# A nanobody against a nucleotidyltransferase domain-containing protein

The target, from the Bacteroidota/Chlorobiota group: MVKRHNRAILIAKKYIDHLRKNNIKVEKAYLYGSYANGRAHKDSDIDIVVVSSEFKGSRYDESVRLAKLRRPINLHISPLAYNPKDFTKQNLIPYEAMTNGIRIA

The starting nanobody: QVQLVESGGGLVQPGRSLRLSCAASGYTISTEYVAWYRQAPGKQRELVASIFPNGKGVYADSVKGRFTISRDNGKNTVYLQMNSLKPEDTAVYYCNVVVENYWGQGTQVTVSS

The predicted pose of the binder on its target:
Amino acid sequence: MVKRHNRAILIAKKYIDHLRKNNIKVEKAYLYGSYANGRAHKDSDIDIVVVSSEFKGSRYDESVRLAKLRRPINLHISPLAYNPKDFTKQNLIPYEAMTNGIRIA
Amino acid sequence: QVQLVESGGGLVQPGRSLRLSCAASGYTISTEYVAWYRQAPGKQRELVASIFPNGKGVYADSVKGRFTISRDNGKNTVYLQMNSLKPEDTAVYYCNVVVENYWGQGTQVTVSS
Repeated sequence: MVKRHNRAILIAKKYIDHLRKNNIKVEKAYLYGSYANGRAHKDSDIDIVVVSSEFKGSRYDESVRLAKLRRPINLHISPLAYNPKDFTKQNLIPYEAMTNGIRIA
Repeated sequence: QVQLVESGGGLVQPGRSLRLSCAASGYTISTEYVAWYRQAPGKQRELVASIFPNGKGVYADSVKGRFTISRDNGKNTVYLQMNSLKPEDTAVYYCNVVVENYWGQGTQVTVSS
């Protein structure tokens, strides 16, 4: 169990490095969900929120773009794109990431 | 300067307990994902336990039920309580801030009759 969580953090960091190599300006990133609270199992998604001022499209479209970049890293990665203006504690996922998440960028 | 300092190691008999501390300076670890590793002579370093920002600990099978990881609010310190120690637990123990890859210098634990 401990190895699974530790590995997920390292995978998340590798994914952020990969995003940066693909010209995505990652300003902040958080691991959240079960891998950030110690409740992950083998089938759990690796939930990552990525914050960039360059995300000007819909959250759905930007998140699909991020998801396409997970392939060489890990297929369990579940990314969500946020513009900084929406990454506030008034929104559910940003609140969870900032309060209980592990900041990885 | 970021510094992690492990302490609390020593020589003890099998069945006894030790409490290790990892005190940080120059960096706040109270809300970080922090791991304890150990390395016995001639062996690879192995992950022992980690603590999440929410305070939950997770453990390697070899120490589950005997070791407890915790943190102290306000002391910028993470602990490893090691009960029912066995000769197999003999190693240098290191704390590590995983995201930043900060390491301490280690503290020796020796369990011997």

The site comprised the target's N-terminal helix (V2 to K13), a helix running into a loop (A36 to G38), and a strand (I102 to I104). Binder Y33 and Y37 hydrogen-bonded to target N6, while binder L47 lay against target V2, K3 and N6. CDR2 covered the region around target G38, and CDR3 reached target I9, L10, K13 and I104.

Numbering is sequential along each chain, and all changes were in the binder. Every structure and outcome here was computed from predicted complexes, not measured.

## P53->L and V99->E

P53 in CDR2 rested on target I102. V99 in CDR3 touched target I104 and made a backbone hydrogen bond to target K13. The calculation strongly disfavored the design, and no reliable pose emerged. Losing proline's rigidity or placing a charge beside isoleucine could each have been responsible.

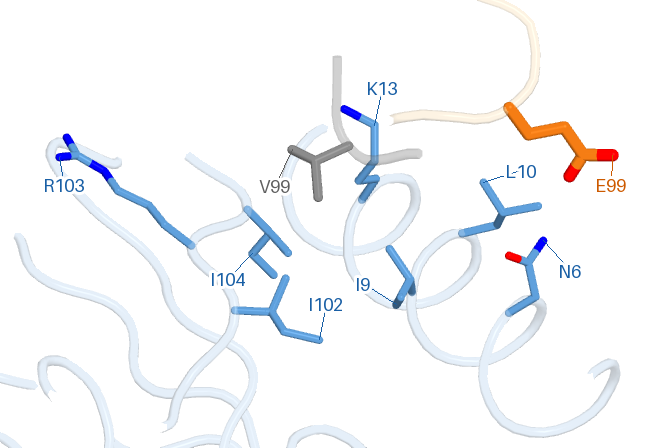
V99->E laid onto the earlier pose near target K13 and I104, with the old side chain gray, the new one orange and target residues blue. In every panel, a dashed line is a polar contact in that particular model; only those that persist from model to model count as bonds in the text.

## F52->V

The ring of F52 in CDR2 spanned target H5, A36, N37 and G38. This design was expected to be a much weaker binder. It could not be placed with confidence, perhaps because these surroundings did not compensate for the lost ring.

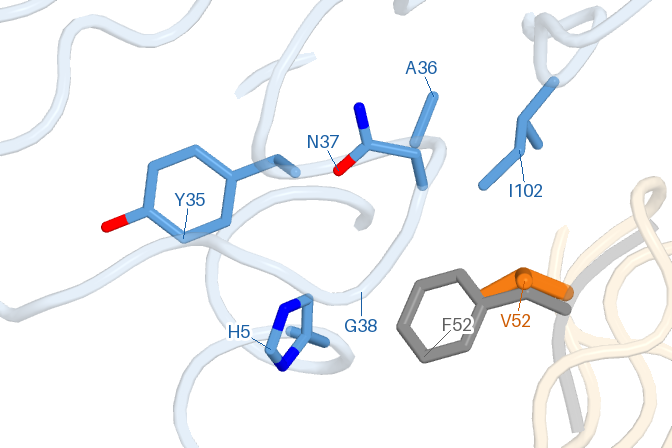
F52->V near target H5, A36, N37 and G38.

## K56->T

K56 in CDR2 leaned on target G38. The calculation was essentially indifferent to the change, and the starting design remained the running best. Threonine only grazed target N37, and binder N54 lost its hydrogen bond to that residue's backbone, so neither original contact seemed essential here.

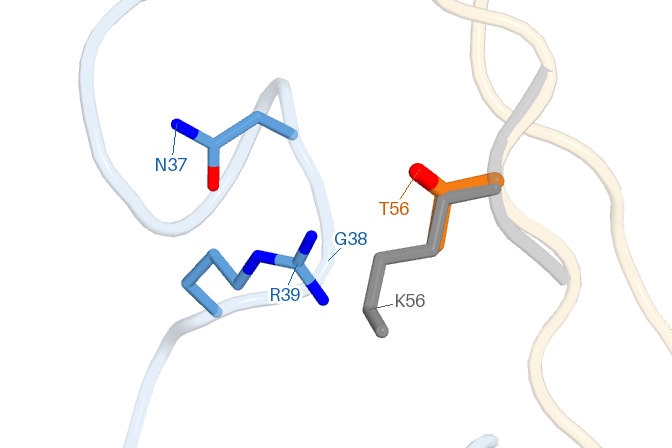
K56->T beside target N37, G38 and R39.

## F52->V and V58->A

F52 covered target H5 and A36 to G38, while nearby V58 met target V2. The pair was disfavored by the calculation. Both smaller residues kept their partners, except that V52 missed target H5. The contacts did not explain why the pair fared less badly than F52->V alone.

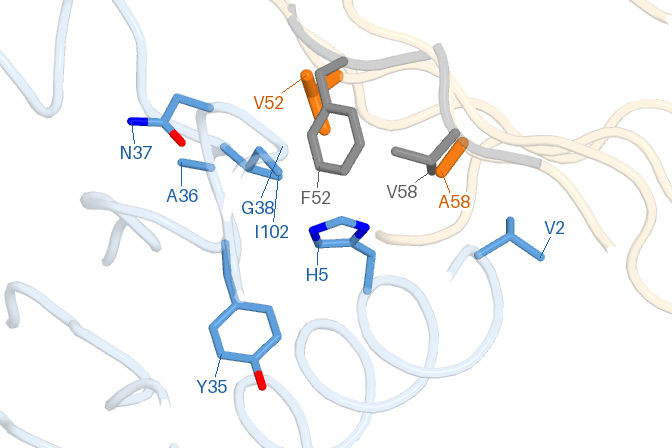
F52->V and V58->A near target V2, H5 and A36 to G38.

## F52->I and N54->D

F52 lay across target H5 and A36 to G38, and N54 hydrogen-bonded to the backbone of target N37. A much weaker binder was expected, with no dependable pose. Isoleucine may have fitted poorly, or aspartate may have missed asparagine's ability to donate a hydrogen bond.

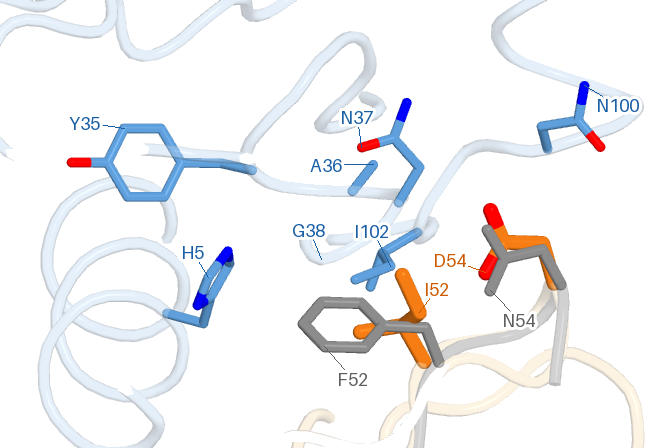
F52->I and N54->D laid onto the earlier pose near target A36, N37 and G38.

## P53->A and Y59->V

P53 sat against target I102, whereas Y59 in CDR2 only brushed target V2. The design was heavily disfavored by the calculation. A53 left target I102 and skimmed target N100 and G101, while V59 stayed marginal. Lost hydrophobic packing was a plausible cause, though either change could have disturbed CDR2.

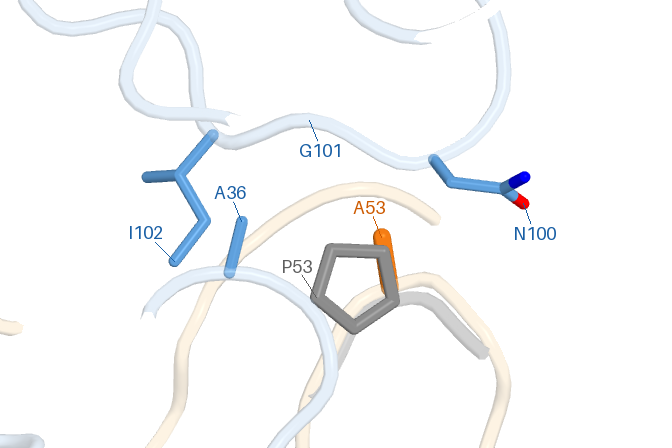
P53->A near target N100, G101 and I102.

## V98->T

V98 in CDR3 lay against target I9 and L10. The change was favored by the calculation, giving a new running best. Threonine kept both contacts, although binder Y33 lost its hydrogen bond to the backbone of target N6. A valine-like shape with a hydroxyl may have suited this spot near polar target N6, but no new contact accounted for the gain.

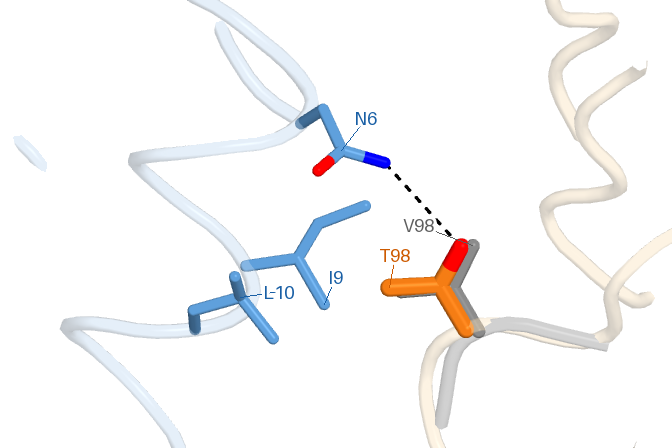
V98->T beside target N6, I9 and L10.

## F52->V and Y59->F

In the running best, F52 touched target H5, A36 to G38 and I102, and Y59 grazed target V2. This design was expected to be a stronger binder, and both changes were carried forward.

V52 held target A36 to G38, while F59 lightly touched target M1 and V2. Binder Y33 and V58 now reached target H5, and Y33 regained its bond to the backbone of target N6. Other hydrogen bonds disappeared, from binder Y33 and Y37 to target N6 and from binder N54 to target N37. Since V52 had fared poorly before, its value apparently depended on F59, T98 or both.

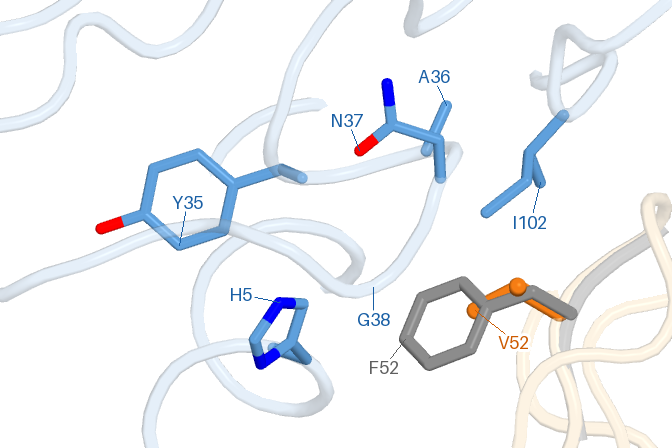
F52->V near target H5, A36, N37, G38 and I102.

## P53->R

P53 was nestled against target N100 and I102. The calculation strongly disfavored arginine and gave no trustworthy pose. As with the leucine and alanine designs, a compact ring that restrains the loop seemed hard to replace.

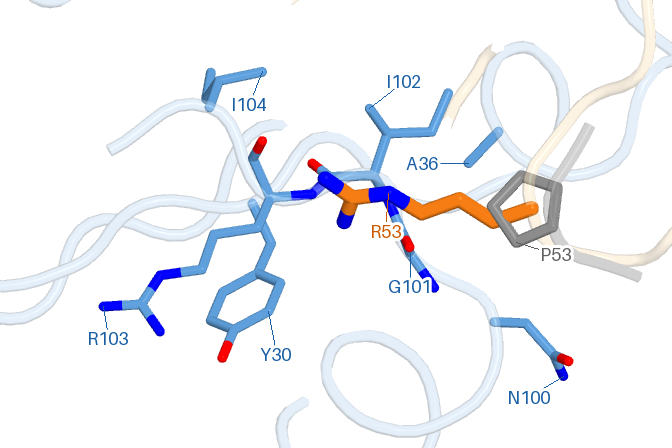
P53->R laid onto the earlier pose near target N100, G101 and I102.

## F59->D and E100->I

F59 skimmed target M1 and V2, and E100 in CDR3 had no lasting contact. The design was expected to be a far weaker binder, and its placement was uncertain. Such slight original contacts could not explain the loss, which may have arisen within the nanobody.

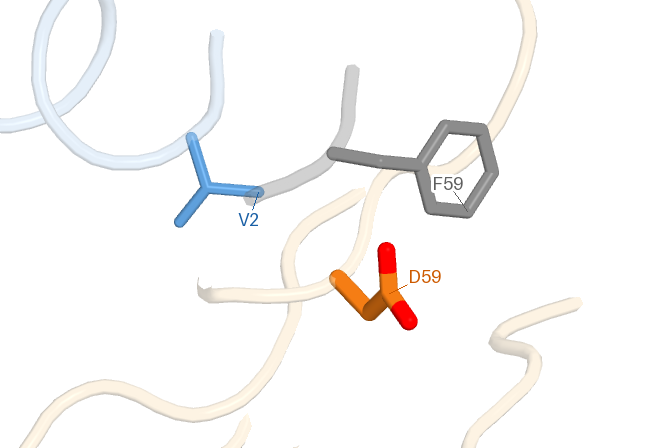
F59->D near target V2.

## Y33->L and S50->R

Y33 in CDR1 touched target H5, N6, I9 and I102 and hydrogen-bonded to the N6 backbone. S50 in CDR2 just reached target V2. The pair was sharply disfavored by the calculation, with no credible pose. Leucine lacked tyrosine's ring and hydroxyl, and arginine may have crowded the interface.

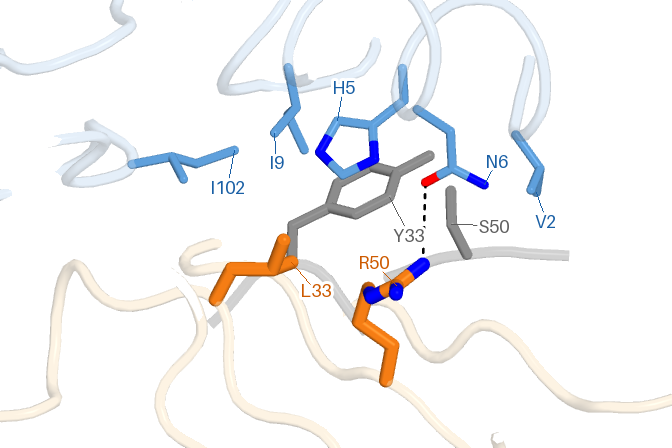
Y33->L and S50->R near target V2, H5, N6, I9 and I102.

## N54->S and F59->Y

N54 lightly touched target N37 and N100, as F59 did target M1 and V2. A much weaker binder was expected. S54 grazed only target N100, Y59 kept the same faint contacts, and binder V52 lost target G38. The result was consistent with V52 relying on F59, but serine could equally have been the cause.

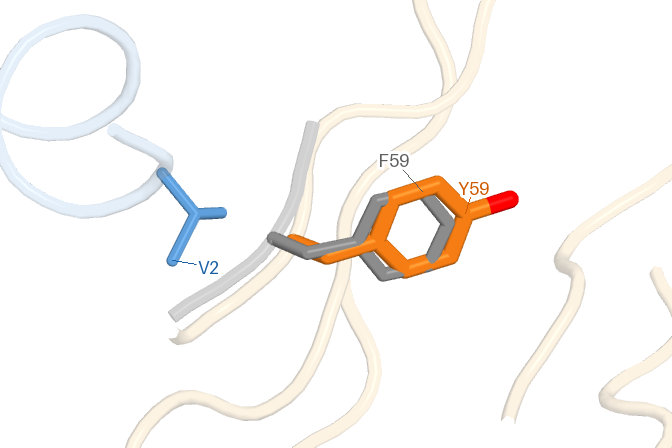
F59->Y near target V2.

## V52->I

V52 fitted against target A36, N37 and G38. The calculation strongly disfavored adding this one carbon. I52 kept only target N37, binder Y33 and V58 lost target H5, and V58 also lost target G38. New hydrogen bonds, from binder K56 to target G38 and binder T98 to target K13, did not compensate. Isoleucine's shape probably prevented close seating.

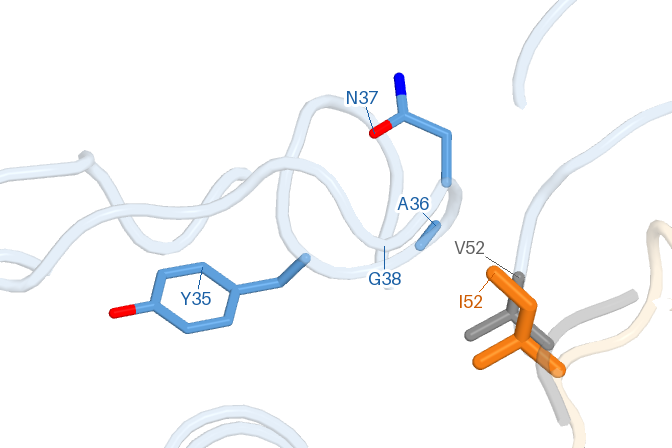
V52->I beside target A36, N37 and G38.

## T31->L and K56->Q

T31 in CDR1 brushed target G101, and K56 lay along target G38 and R39. The design was expected to be a weaker binder. L31 made only glancing contacts with target M98, T99 and G101, while Q56 shifted to target N37 and G38. A poorly buried leucine may have been a liability, but the contacts gave no clear cause.

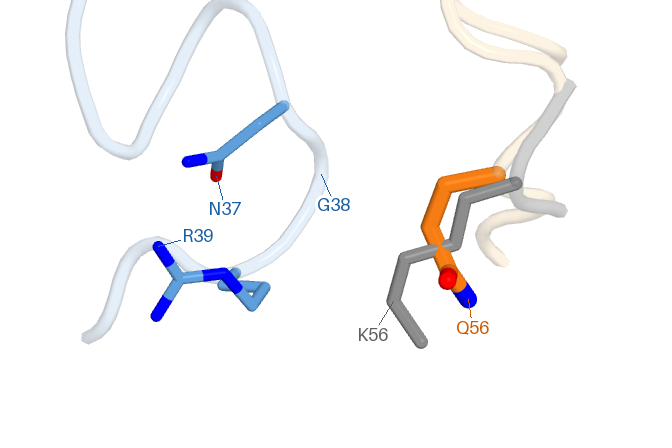
K56->Q beside target N37, G38 and R39.

## K56->V and V58->L

K56 touched target G38 and R39, and V58 met target M1, V2, H5 and G38. The calculation favored the pair, which became the running best.

V56 only grazed target N37 and G38, while L58 held target V2, H5 and G38. Binder Y33 gained a hydrogen bond to target N6 but left target H5. Binder T98 exchanged a bond to target N6 for a backbone bond to target K13. Leucine may have filled the space better, and removing a charge near target R39 may have helped, although K56->T had been neutral earlier.

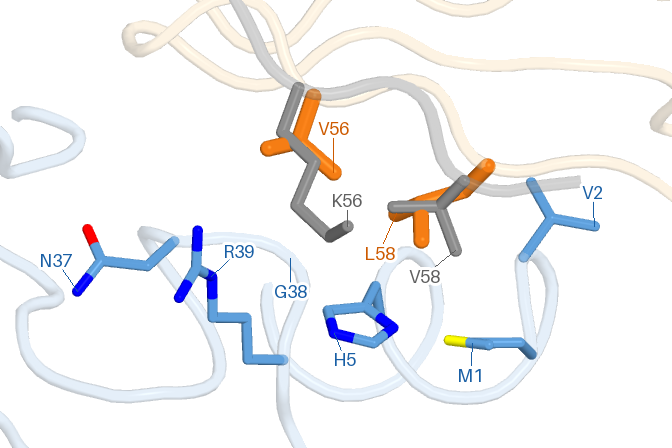
V58->L and K56->V near target V2, H5, G38 and R39.

## A35->G

A35 in CDR1 made only slight contact with target N6. Glycine was expected to give a far weaker binder. It had no persistent contact, binder L47 lost target K3, and binder T98 lost target I9. The alanine methyl probably supported the surrounding binding surface.

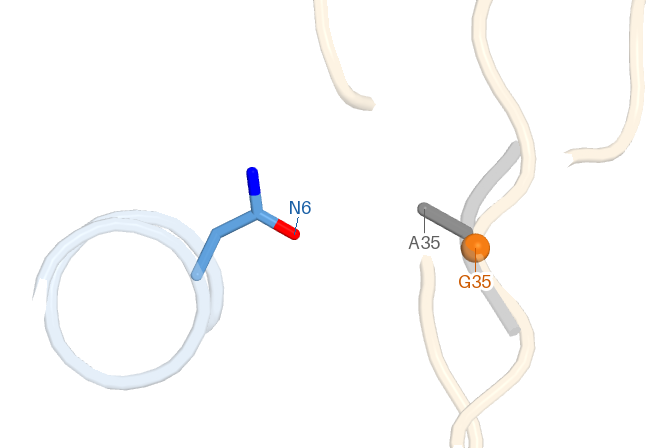
A35->G near target N6.

## V99->L and E100->Y

V99 touched target I104 and bonded through its backbone to target K13, which E100 merely brushed. The design was heavily disfavored by the calculation. L99 kept those contacts and added target R103, while Y100 found no stable partner. Binder L47 lost target K3 and binder V52 lost target G38, suggesting that a bulkier CDR3 shifted the whole nanobody.

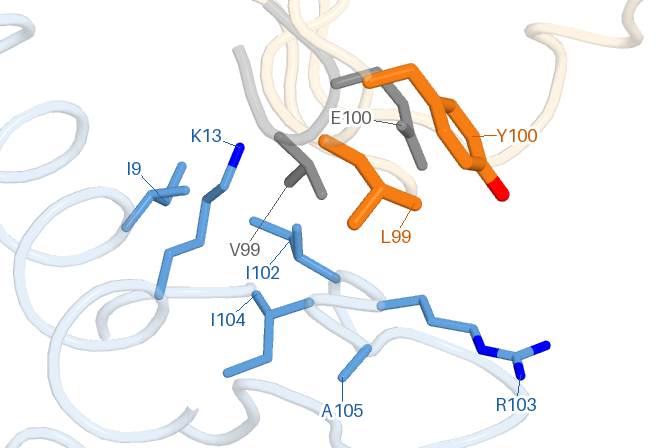
V99->L and E100->Y near target K13, R103 and I104.

## N54->T and L58->D

N54 hydrogen-bonded to the backbone of target N37, and L58 lay against target V2, H5 and G38. A much weaker binder was expected. T54 lost that bond and leaned on target N100. D58 touched target M1 and V2 and hydrogen-bonded to target H5 and the V2 backbone. These bonds may not have repaid the cost of burying a charge, though T54 could also have contributed.

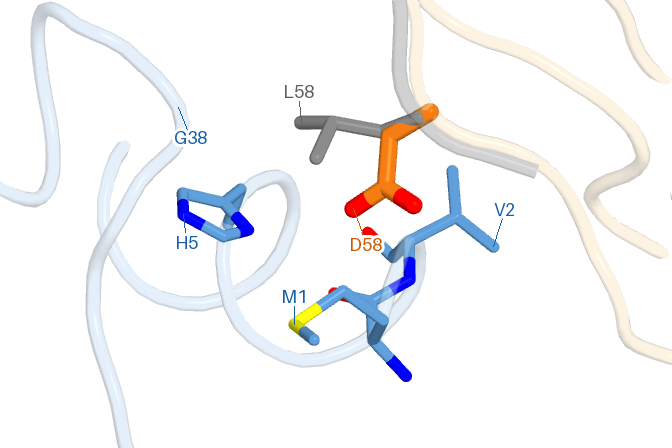
L58->D near target M1, V2, H5 and G38.

## What the target wants from a binder

The best design carried F52->V, K56->V, V58->L, Y59->F and V98->T. It had a confidently predicted interface and was expected to be a much stronger binder than the start.

Its sequence: QVQLVESGGGLVQPGRSLRLSCAASGYTISTEYVAWYRQAPGKQRELVASIVPNGVGLFADSVKGRFTISRDNGKNTVYLQMNSLKPEDTAVYYCNVTVENYWGQGTQVTVSS

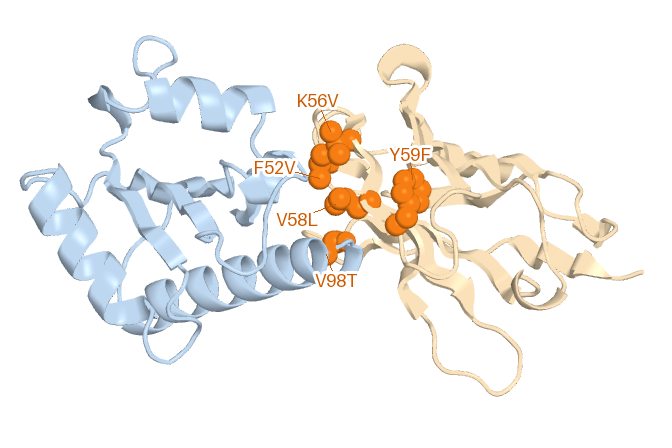
The final complex, with the target pale blue, the binder pale orange and side chains that differ from the start as orange spheres.

The predictions favored an interface built around target N6, with binder Y33 supplying both an aromatic ring and hydrogen bonds, L47 covering the start of the helix, and A35 apparently giving support. In CDR2, they favored P53 on target I102, N54 at target N37, and hydrophobic L58 against target V2, H5 and G38. Valine suited position 52 only in designs with F59 and T98, while position 56 appeared more tolerant. In CDR3, compact, branched T98 and V99 met target I9, L10 and I104 and bonded through their backbones to target K13.

The predictions argued against replacing P53, isoleucine at 52 and glycine at 35. With less certainty, because the changes came in pairs, they also discouraged charges at 50, 54, 58, 59 and 99, loss of Y33, and bulky hydrophobic residues at 99 and 100. Close fit appeared to matter more than added hydrogen bonds.